Designing a minibinder against a cyanobacterial glyoxalase-domain protein

A tryptophan on a beta strand marks one end of a largely hydrophobic site on the target, a glyoxalase/fosfomycin resistance/dioxygenase domain-containing protein from Cyanophyceae. All structures and binding changes here are computed, not measured.

Target sequence: MKVFRVTHSKSPPPIDQQITFLYTNDLATSTEFYEDKLGLKLWLDQGSCRIYTVTGSGYLGLCQRNESATKEDAVRTGIIFTIVTQLVDQWYEYLK

Starting binder, 80 residues: NNRLYLIIQQKLRLKGGGQLRLYKMIEIDEDTTDEDMLEMAKEILDNMGIEHDFTLEDIDEDGYIKINDDVILQINKLRL

Backbone model:
Amino acid sequence: MKVFRVTHSKSPPPIDQQITFLYTNDLATSTEFYEDKLGLKLWLDQGSCRIYTVTGSGYLGLCQRNESATKEDAVRTGIIFTIVTQLVDQWYEYLK
Amino acid sequence: NNRLYLIIQQKLRLKGGGQLRLYKMIEIDEDTTDEDMLEMAKEILDNMGIEHDFTLEDIDEDGYIKINDDVILQINKLRL
Repeated sequence: MKVFRVTHSKSPPPIDQQITFLYTNDLATSTEFYEDKLGLKLWLDQGSCRIYTVTGSGYLGLCQRNESATKEDAVRTGIIFTIVTQLVDQWYEYLK
Repeated sequence: NNRLYLIIQQKLRLKGGGQLRLYKMIEIDEDTTDEDMLEMAKEILDNMGIEHDFTLEDIDEDGYIKINDDVILQINKLRL
């Protein structure tokens, strides 16, 4: 539908939250630091990743590095910038 | 108590290098089946105009499916 693209051609869609993902070789040790030392509250447990509330709409994800995770270029840098949004389709169109 | 979510993750490669990851979190209930979640993910891809032909068997142990070079989905039930 062309109406959708016209609505968003001038401005990006809104961002609901922001997550920074860090990849670590030792998730258990990292968890001790961020949970016990920094006191961050667990927001979401994805198994190999744990996501913490930092402040407001800002979150930190800690992910265990493994070989399947390193197949992606962004994972090789150890940091992934993530936007949480209900409007993933509008973002996709906006960034095409 | 715990809220249950379907996570739809997309990775977008940016011109000039770098990557942007998008998360869409959809609250679901305990009655939502794996087939229901698959259909929800496929509807999102349809709305983006992205071709897909995956089934539940294509989802890896962490809930990931590579759709194309720019889009990877995570289809998983997660509790807060």

The binder's second strand pairs with the target's backbone at Phe81, Ile83 and Thr85. Each round makes replacements in the parent, the best design so far.

Round 1 makes L20I, on the second strand against target Phe81 and Ile83, and L80F, on the fourth against target Trp43 and Leu44. Are they predicted to hurt binding? Prediction: no, they are essentially neutral, and the parent stays. Both keep their partners, suggesting that these patches accept several hydrophobic shapes.

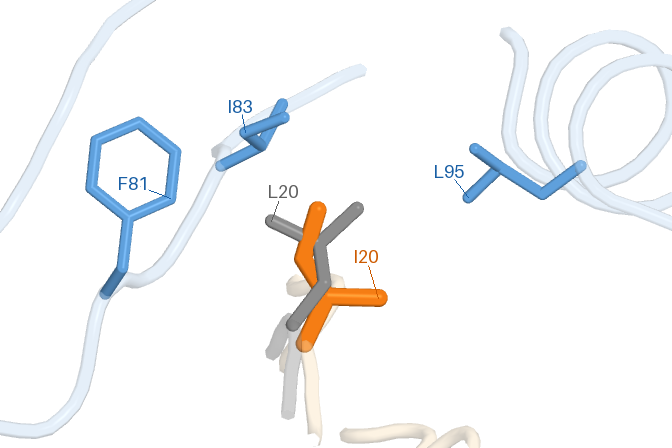
L20I beside target Phe81, Ile83 and Leu95, with the old side chain gray, the new orange and the target's residues blue. Here and below, any dashes link polar atoms that lie close in one sampled model; the text goes by what most predictions agree on, which may be fewer bonds.

Round 2 makes R21V, where the binder's arginine touches target Ile80 and Thr82 and pairs with the backbone of Phe81 and Ile83. Is modelled complex formation favoured or disfavoured? Prediction: disfavoured, so arginine remains. No reliable pose emerges, and since valine usually suits strands, the cause is unclear.

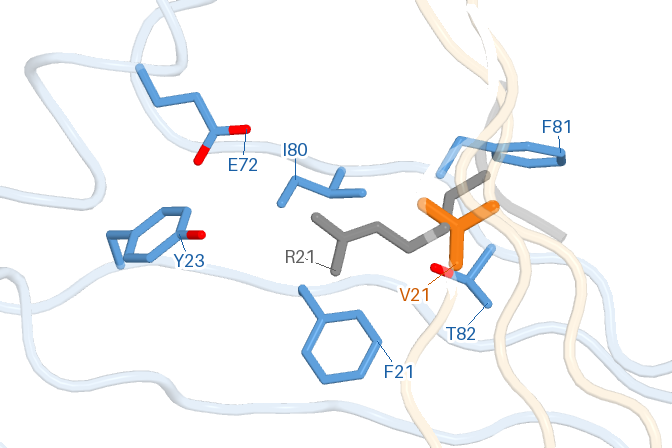
R21V near target Ile80, Phe81 and Thr82.

Round 3 makes L22V and K24L on the pairing strand. Leu22 meets target Ile83, Val88 and Trp91, while Lys24 touches target Val88 and hydrogen-bonds to the Gln86 backbone. Is computed binding lower or higher? Prediction: far lower, and both are dropped. The binder cannot be placed confidently. Reduced packing or a lost hydrogen bond could be responsible.

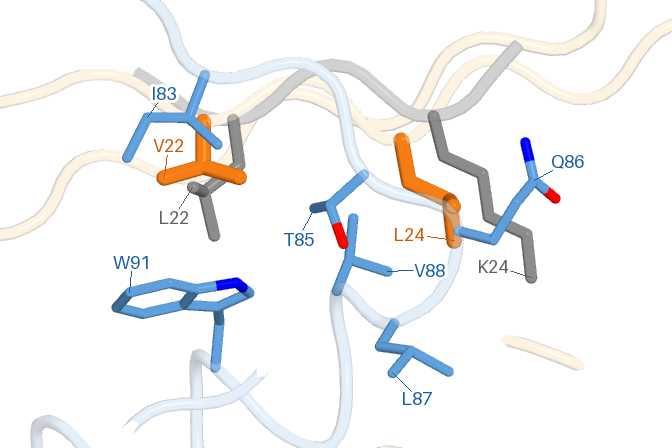
L22V and K24L laid onto the parent's pose, near target Ile83, Gln86, Val88 and Trp91.

Round 4 makes Q10W, where a first-strand glutamine rests on target Val88. Would the modelled binder be worse or better? Prediction: neither, so the parent stands. Tryptophan also reaches target Tyr92, but binder Leu78 leaves target Leu44, perhaps offsetting the gain.

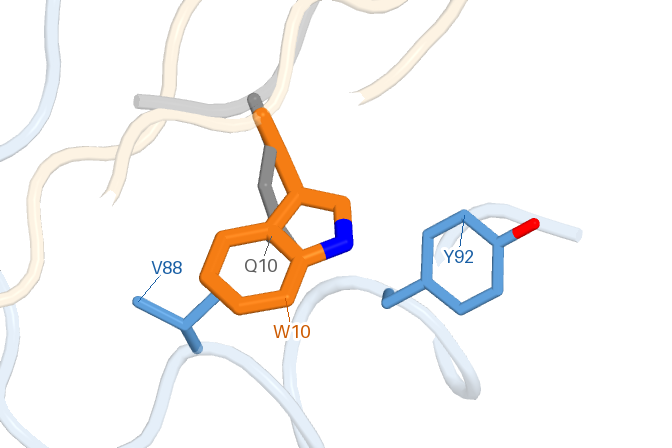
Q10W beside target Val88 and Tyr92.

Round 5 makes Y23F. Binder Tyr23, on the pairing strand, covers target Ile19, Phe21, Thr82 and Val84 and hydrogen-bonds to Gln46. How does the computed interaction change? Prediction: hardly at all, and tyrosine stays. Phenylalanine touches target Ile19, Trp43 and Val84 and preserves the backbone pairing, so the hydroxyl seems dispensable.

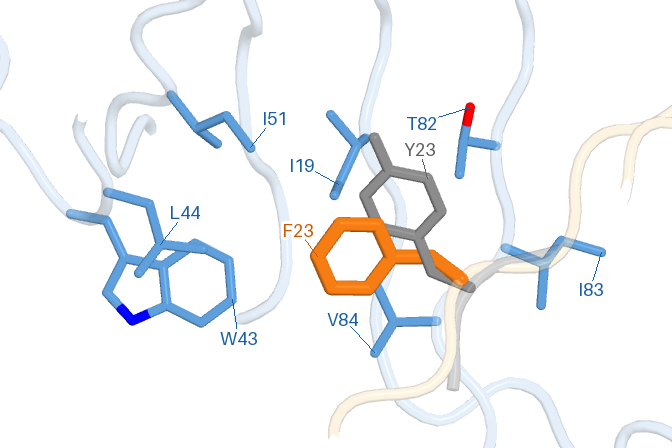
Y23F among target Ile19, Trp43 and Val84.

Round 6 makes M25L. Further along that strand, Met25 touches target Trp43, and its backbone bonds to target Gln86. Is the replacement expected to hurt binding? Prediction: no, it is about neutral and is not kept. Leucine retains both contacts and adds target Leu44 and Val84, apparently to little benefit.

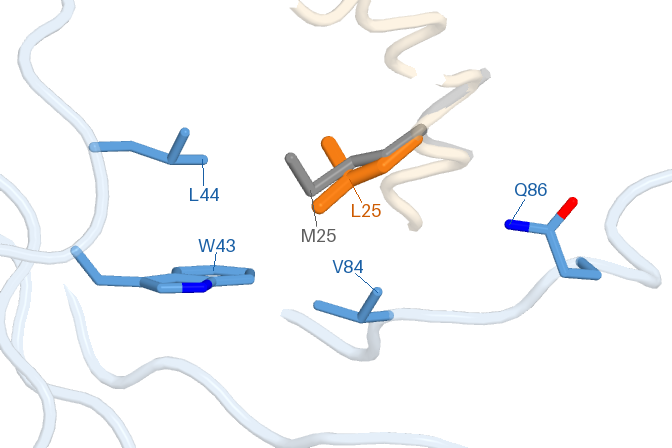
M25L near target Trp43, Leu44, Val84 and Gln86.

Round 7 makes M48I in the binder's helix, where methionine spans target Val88, Asp89 and Tyr92. Does the model favour or disfavour complex formation afterwards? Prediction: neither, and methionine remains. Isoleucine reaches only Asp89, suggesting that the other two contacts contribute little.

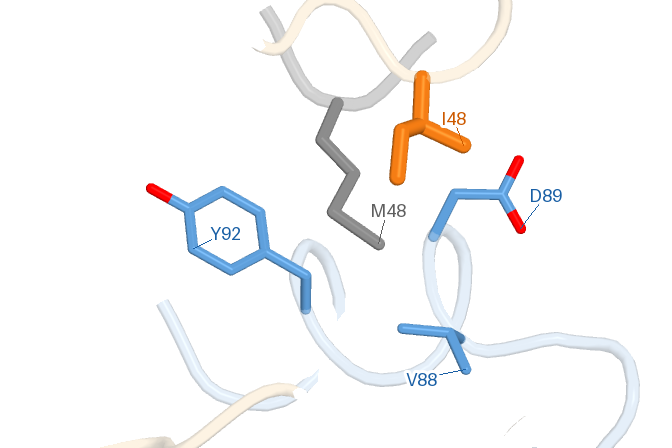
M48I facing target Val88, Asp89 and Tyr92.

Round 8 makes L80Q, replacing the binder's terminal leucine against target Trp43 and Leu44. Is predicted binding lower or higher? Prediction: higher, and this becomes the parent. Glutamine finds no stable partner, but binder Tyr5 reaches target Leu44, and binder Arg21 gains target Phe21 and a hydrogen bond to Thr82. A polar end may let the interface settle differently.

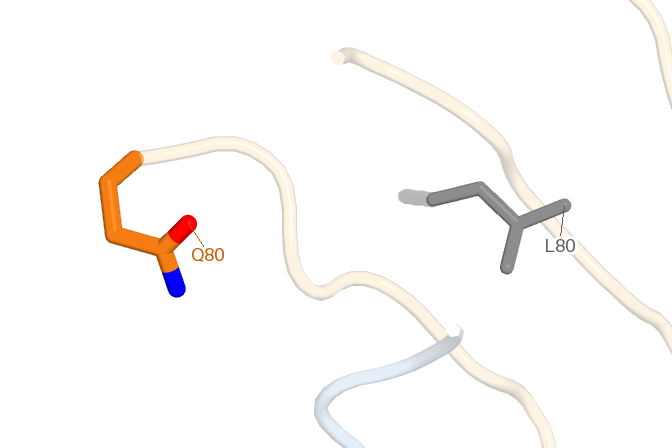
L80Q, with the earlier binder laid onto the variant's pose and no target residue close enough to draw.

Round 9 makes Q19F and Y23M on the pairing strand. Gln19 has no lasting contact, while Tyr23 covers target Ile19, Phe21, Thr82 and Val84. Would computed binding be worse or better? Prediction: about the same, so neither is kept. The new phenylalanine touches target Ile80, and methionine keeps the pairing but loses target Ile19. The effects may be small or may cancel.

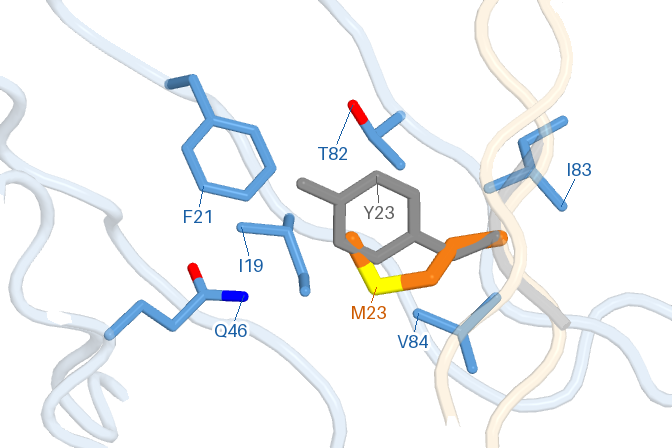
Y23M among target Ile19, Phe21, Thr82 and Val84.

Round 10 makes R21S and Y23P. Binder Arg21 touches target Phe21, Ile80 and Thr82, and binder Tyr23 pairs with target Ile83 and Thr85. What happens to the modelled interaction? Prediction: it is greatly diminished, and the parent holds. No dependable pose results. Proline lacks the amide hydrogen that strand pairing uses, making it the likelier cause, though it is not tested alone.

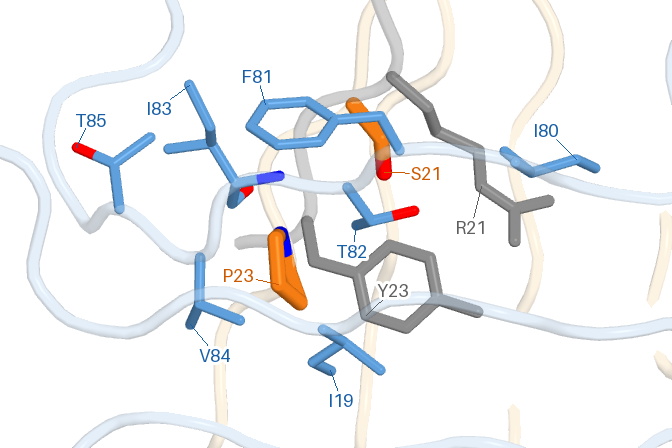
R21S and Y23P laid onto the parent's pose, along target Ile80 to Thr85.

Round 11 combines Y23F, over the target patch around Ile19 and Val84, with L78Y, at a fourth-strand leucine currently without a steady partner. Are they predicted to hurt binding? Prediction: no, the pair is roughly neutral and is set aside. Phenylalanine adds target Ile51, and the new tyrosine meets target Gln46. The patch again seems content with a plain hydrophobic ring.

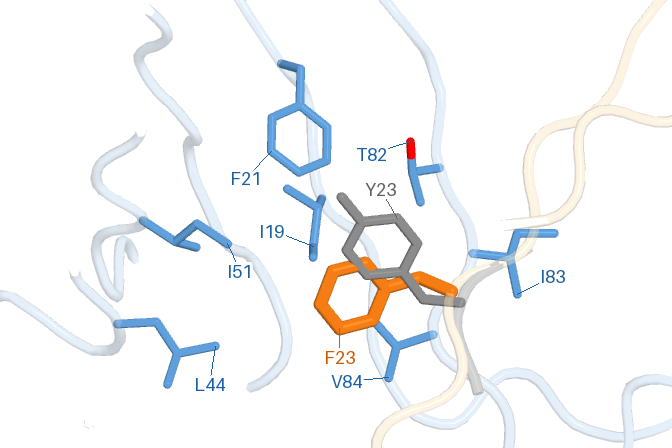
Y23F among target Ile19, Phe21, Ile51 and Val84.

Round 12 makes Q10V at the binder glutamine touching target Val88. Is computed complex formation favoured or disfavoured? Prediction: strongly favoured, giving a new parent. Valine touches the same residue, but the pose shifts. Binder Arg21 forms a salt bridge with target Glu72, and binder Tyr23 gains target Ile51 and a hydrogen bond to Gln46. Compact, strand-favouring valine may seat the sheet in a way that glutamine and tryptophan do not.

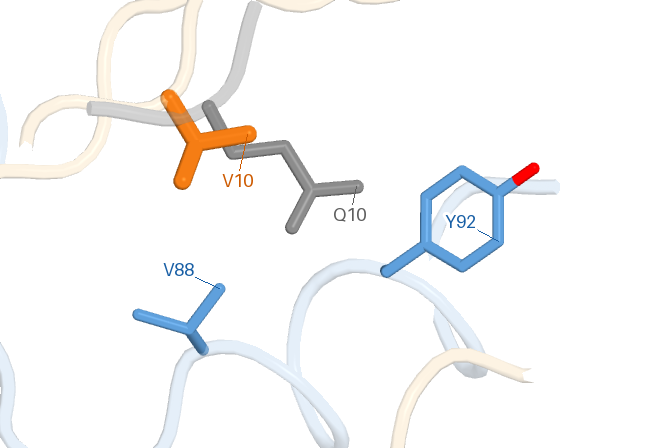
Q10V beside target Val88 and Tyr92.

Round 13 makes Q19V and K24Y. Binder Gln19 now hydrogen-bonds to the target backbone at Ala74, as binder Lys24 does at Gln86. Is modelled binding lower or higher? Prediction: lower, so both are discarded. Valine loses touch with the target, and tyrosine lies against target Gln86 and Val88 without the hydrogen bond. Losing those polar links may explain the decline.

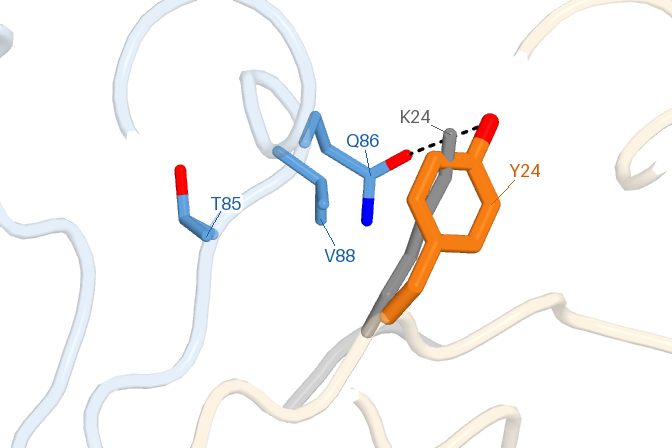
K24Y near target Thr85, Gln86 and Val88.

Round 14 makes V10L and L12Y, at first-strand residues touching target Val88 and Tyr92 respectively. Would predicted binding be worse or better? Prediction: worse, and the parent stays. Leucine adds target Tyr92, tyrosine moves to target Leu95, and binder Leu22 loses target Thr85 and Val88. Extra bulk at either position may displace the pairing strand.

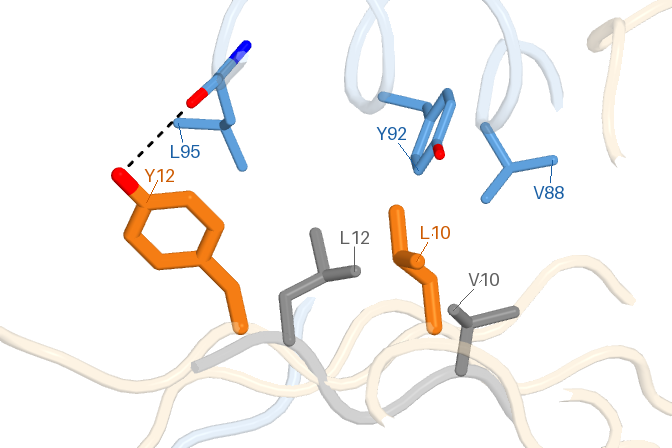
V10L and L12Y facing target Val88, Tyr92 and Leu95.

Round 15 makes L20S and Y64I. Binder Leu20 sits on target Phe81 and Ile83, and Tyr64, on the binder's third strand, touches target Glu72. How is the computed interaction altered? Prediction: it is sharply diminished, and neither is kept. Serine retains only Phe81, isoleucine has no stable contact, and the Glu72 salt bridge disappears. Lost packing at either site could be the cause.

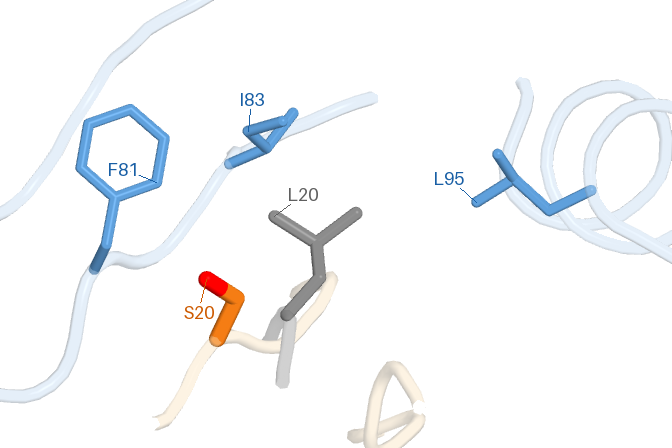
L20S beside target Phe81, Ile83 and Leu95.

Round 16 makes R21S and L78V. Binder Arg21 bridges to target Glu72 and touches Ile80 and Thr82, while binder Leu78 meets target Leu44 and Gln46. Should we expect binding to suffer? Prediction: no, it improves, and both carry forward. Serine keeps the backbone pairing, valine keeps Gln46, and binder Tyr64 gains a hydrogen bond to target Tyr23. Smaller side chains may permit a closer fit that outweighs the lost salt bridge.

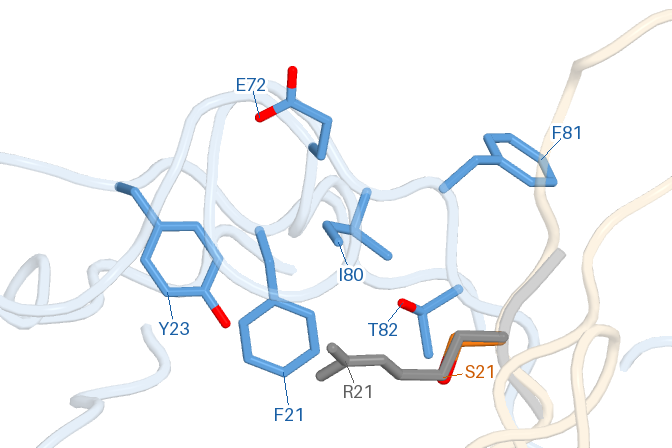
R21S near target Tyr23, Glu72, Phe81 and Thr82.

Round 17 makes M48F, against target Val88, Asp89 and Tyr92, and E61D, at a loop glutamate hydrogen-bonded to target Asn66. Is modelled complex formation favoured or disfavoured? Prediction: neither, so the parent continues. Phenylalanine loses Asp89 and the shorter aspartate loses Asn66, but binder Asn47 bonds to target Asp89, possibly compensating.

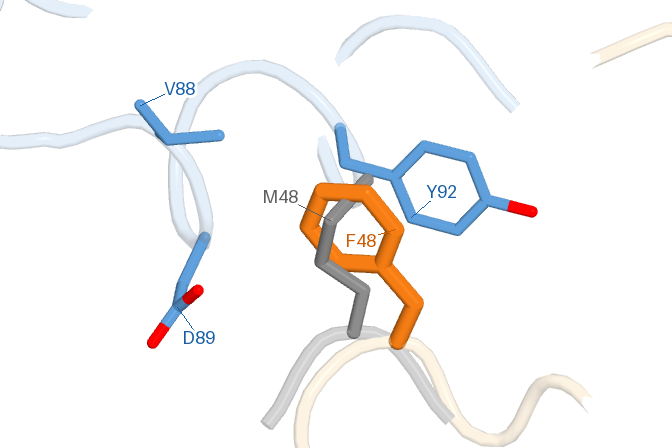
M48F facing target Val88, Asp89 and Tyr92.

Round 18 makes K11F and I44T. On the binder, first-strand Lys11 touches target Val75, and helical Ile44 only grazes target Val88. Is computed binding lower or higher? Prediction: higher, making this the parent. Phenylalanine spreads over target Ala74, Val75 and Ile80, threonine remains peripheral, and binder Arg13 bonds to the backbone of target Asp73. The ring's hydrophobic packing is a plausible reason, although neither replacement is isolated.

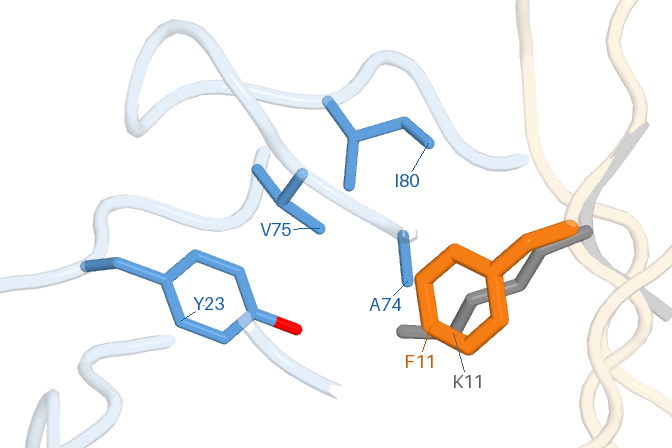
K11F among target Tyr23, Ala74, Val75 and Ile80.

Round 19 makes L20V, where the binder's leucine now touches target Phe81, Ile83 and Leu95. Would modelled binding be worse or better? Prediction: neither, and leucine stays. Valine loses Leu95 but keeps the other two, which seem to be enough.

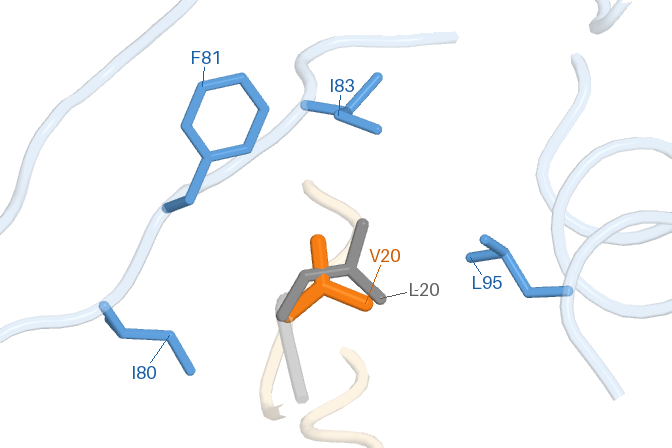
L20V beside target Phe81, Ile83 and Leu95.

The best design comes from round 18 and carries Q10V, K11F, R21S, I44T, L78V and L80Q. It is predicted to bind far better than the start, with a confidently modelled interface.

Final sequence: NNRLYLIIQVFLRLKGGGQLSLYKMIEIDEDTTDEDMLEMAKETLDNMGIEHDFTLEDIDEDGYIKINDDVILQINKVRQ

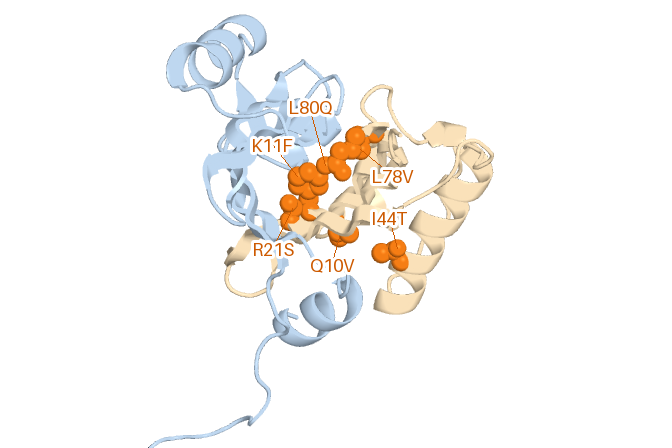
The final complex, with the target pale blue, the binder pale orange and side chains that differ from the start as orange spheres.

The predictions favour a binder whose positions 21 and 23 pair with the target backbone at Phe81, Ile83 and Thr85, surrounded by hydrophobic packing. Binder position 20 accepts leucine, isoleucine or valine, and position 23 takes tyrosine, phenylalanine or methionine. Leu12, Leu22 and Lys24 are best retained, though each is changed only alongside another residue.

Valine at binder position 10 gives the largest predicted gain, probably indirectly, since it no longer touches target Val88 in the final model. Position 80 does better with glutamine than with leucine or phenylalanine. Ser21 with Val78, and Phe11 with Thr44, are favoured as pairs. The predictions argue against valine at 21 and, from paired replacements, against proline in the pairing strand, serine at 20, and enlarging Val10 and Leu12 together.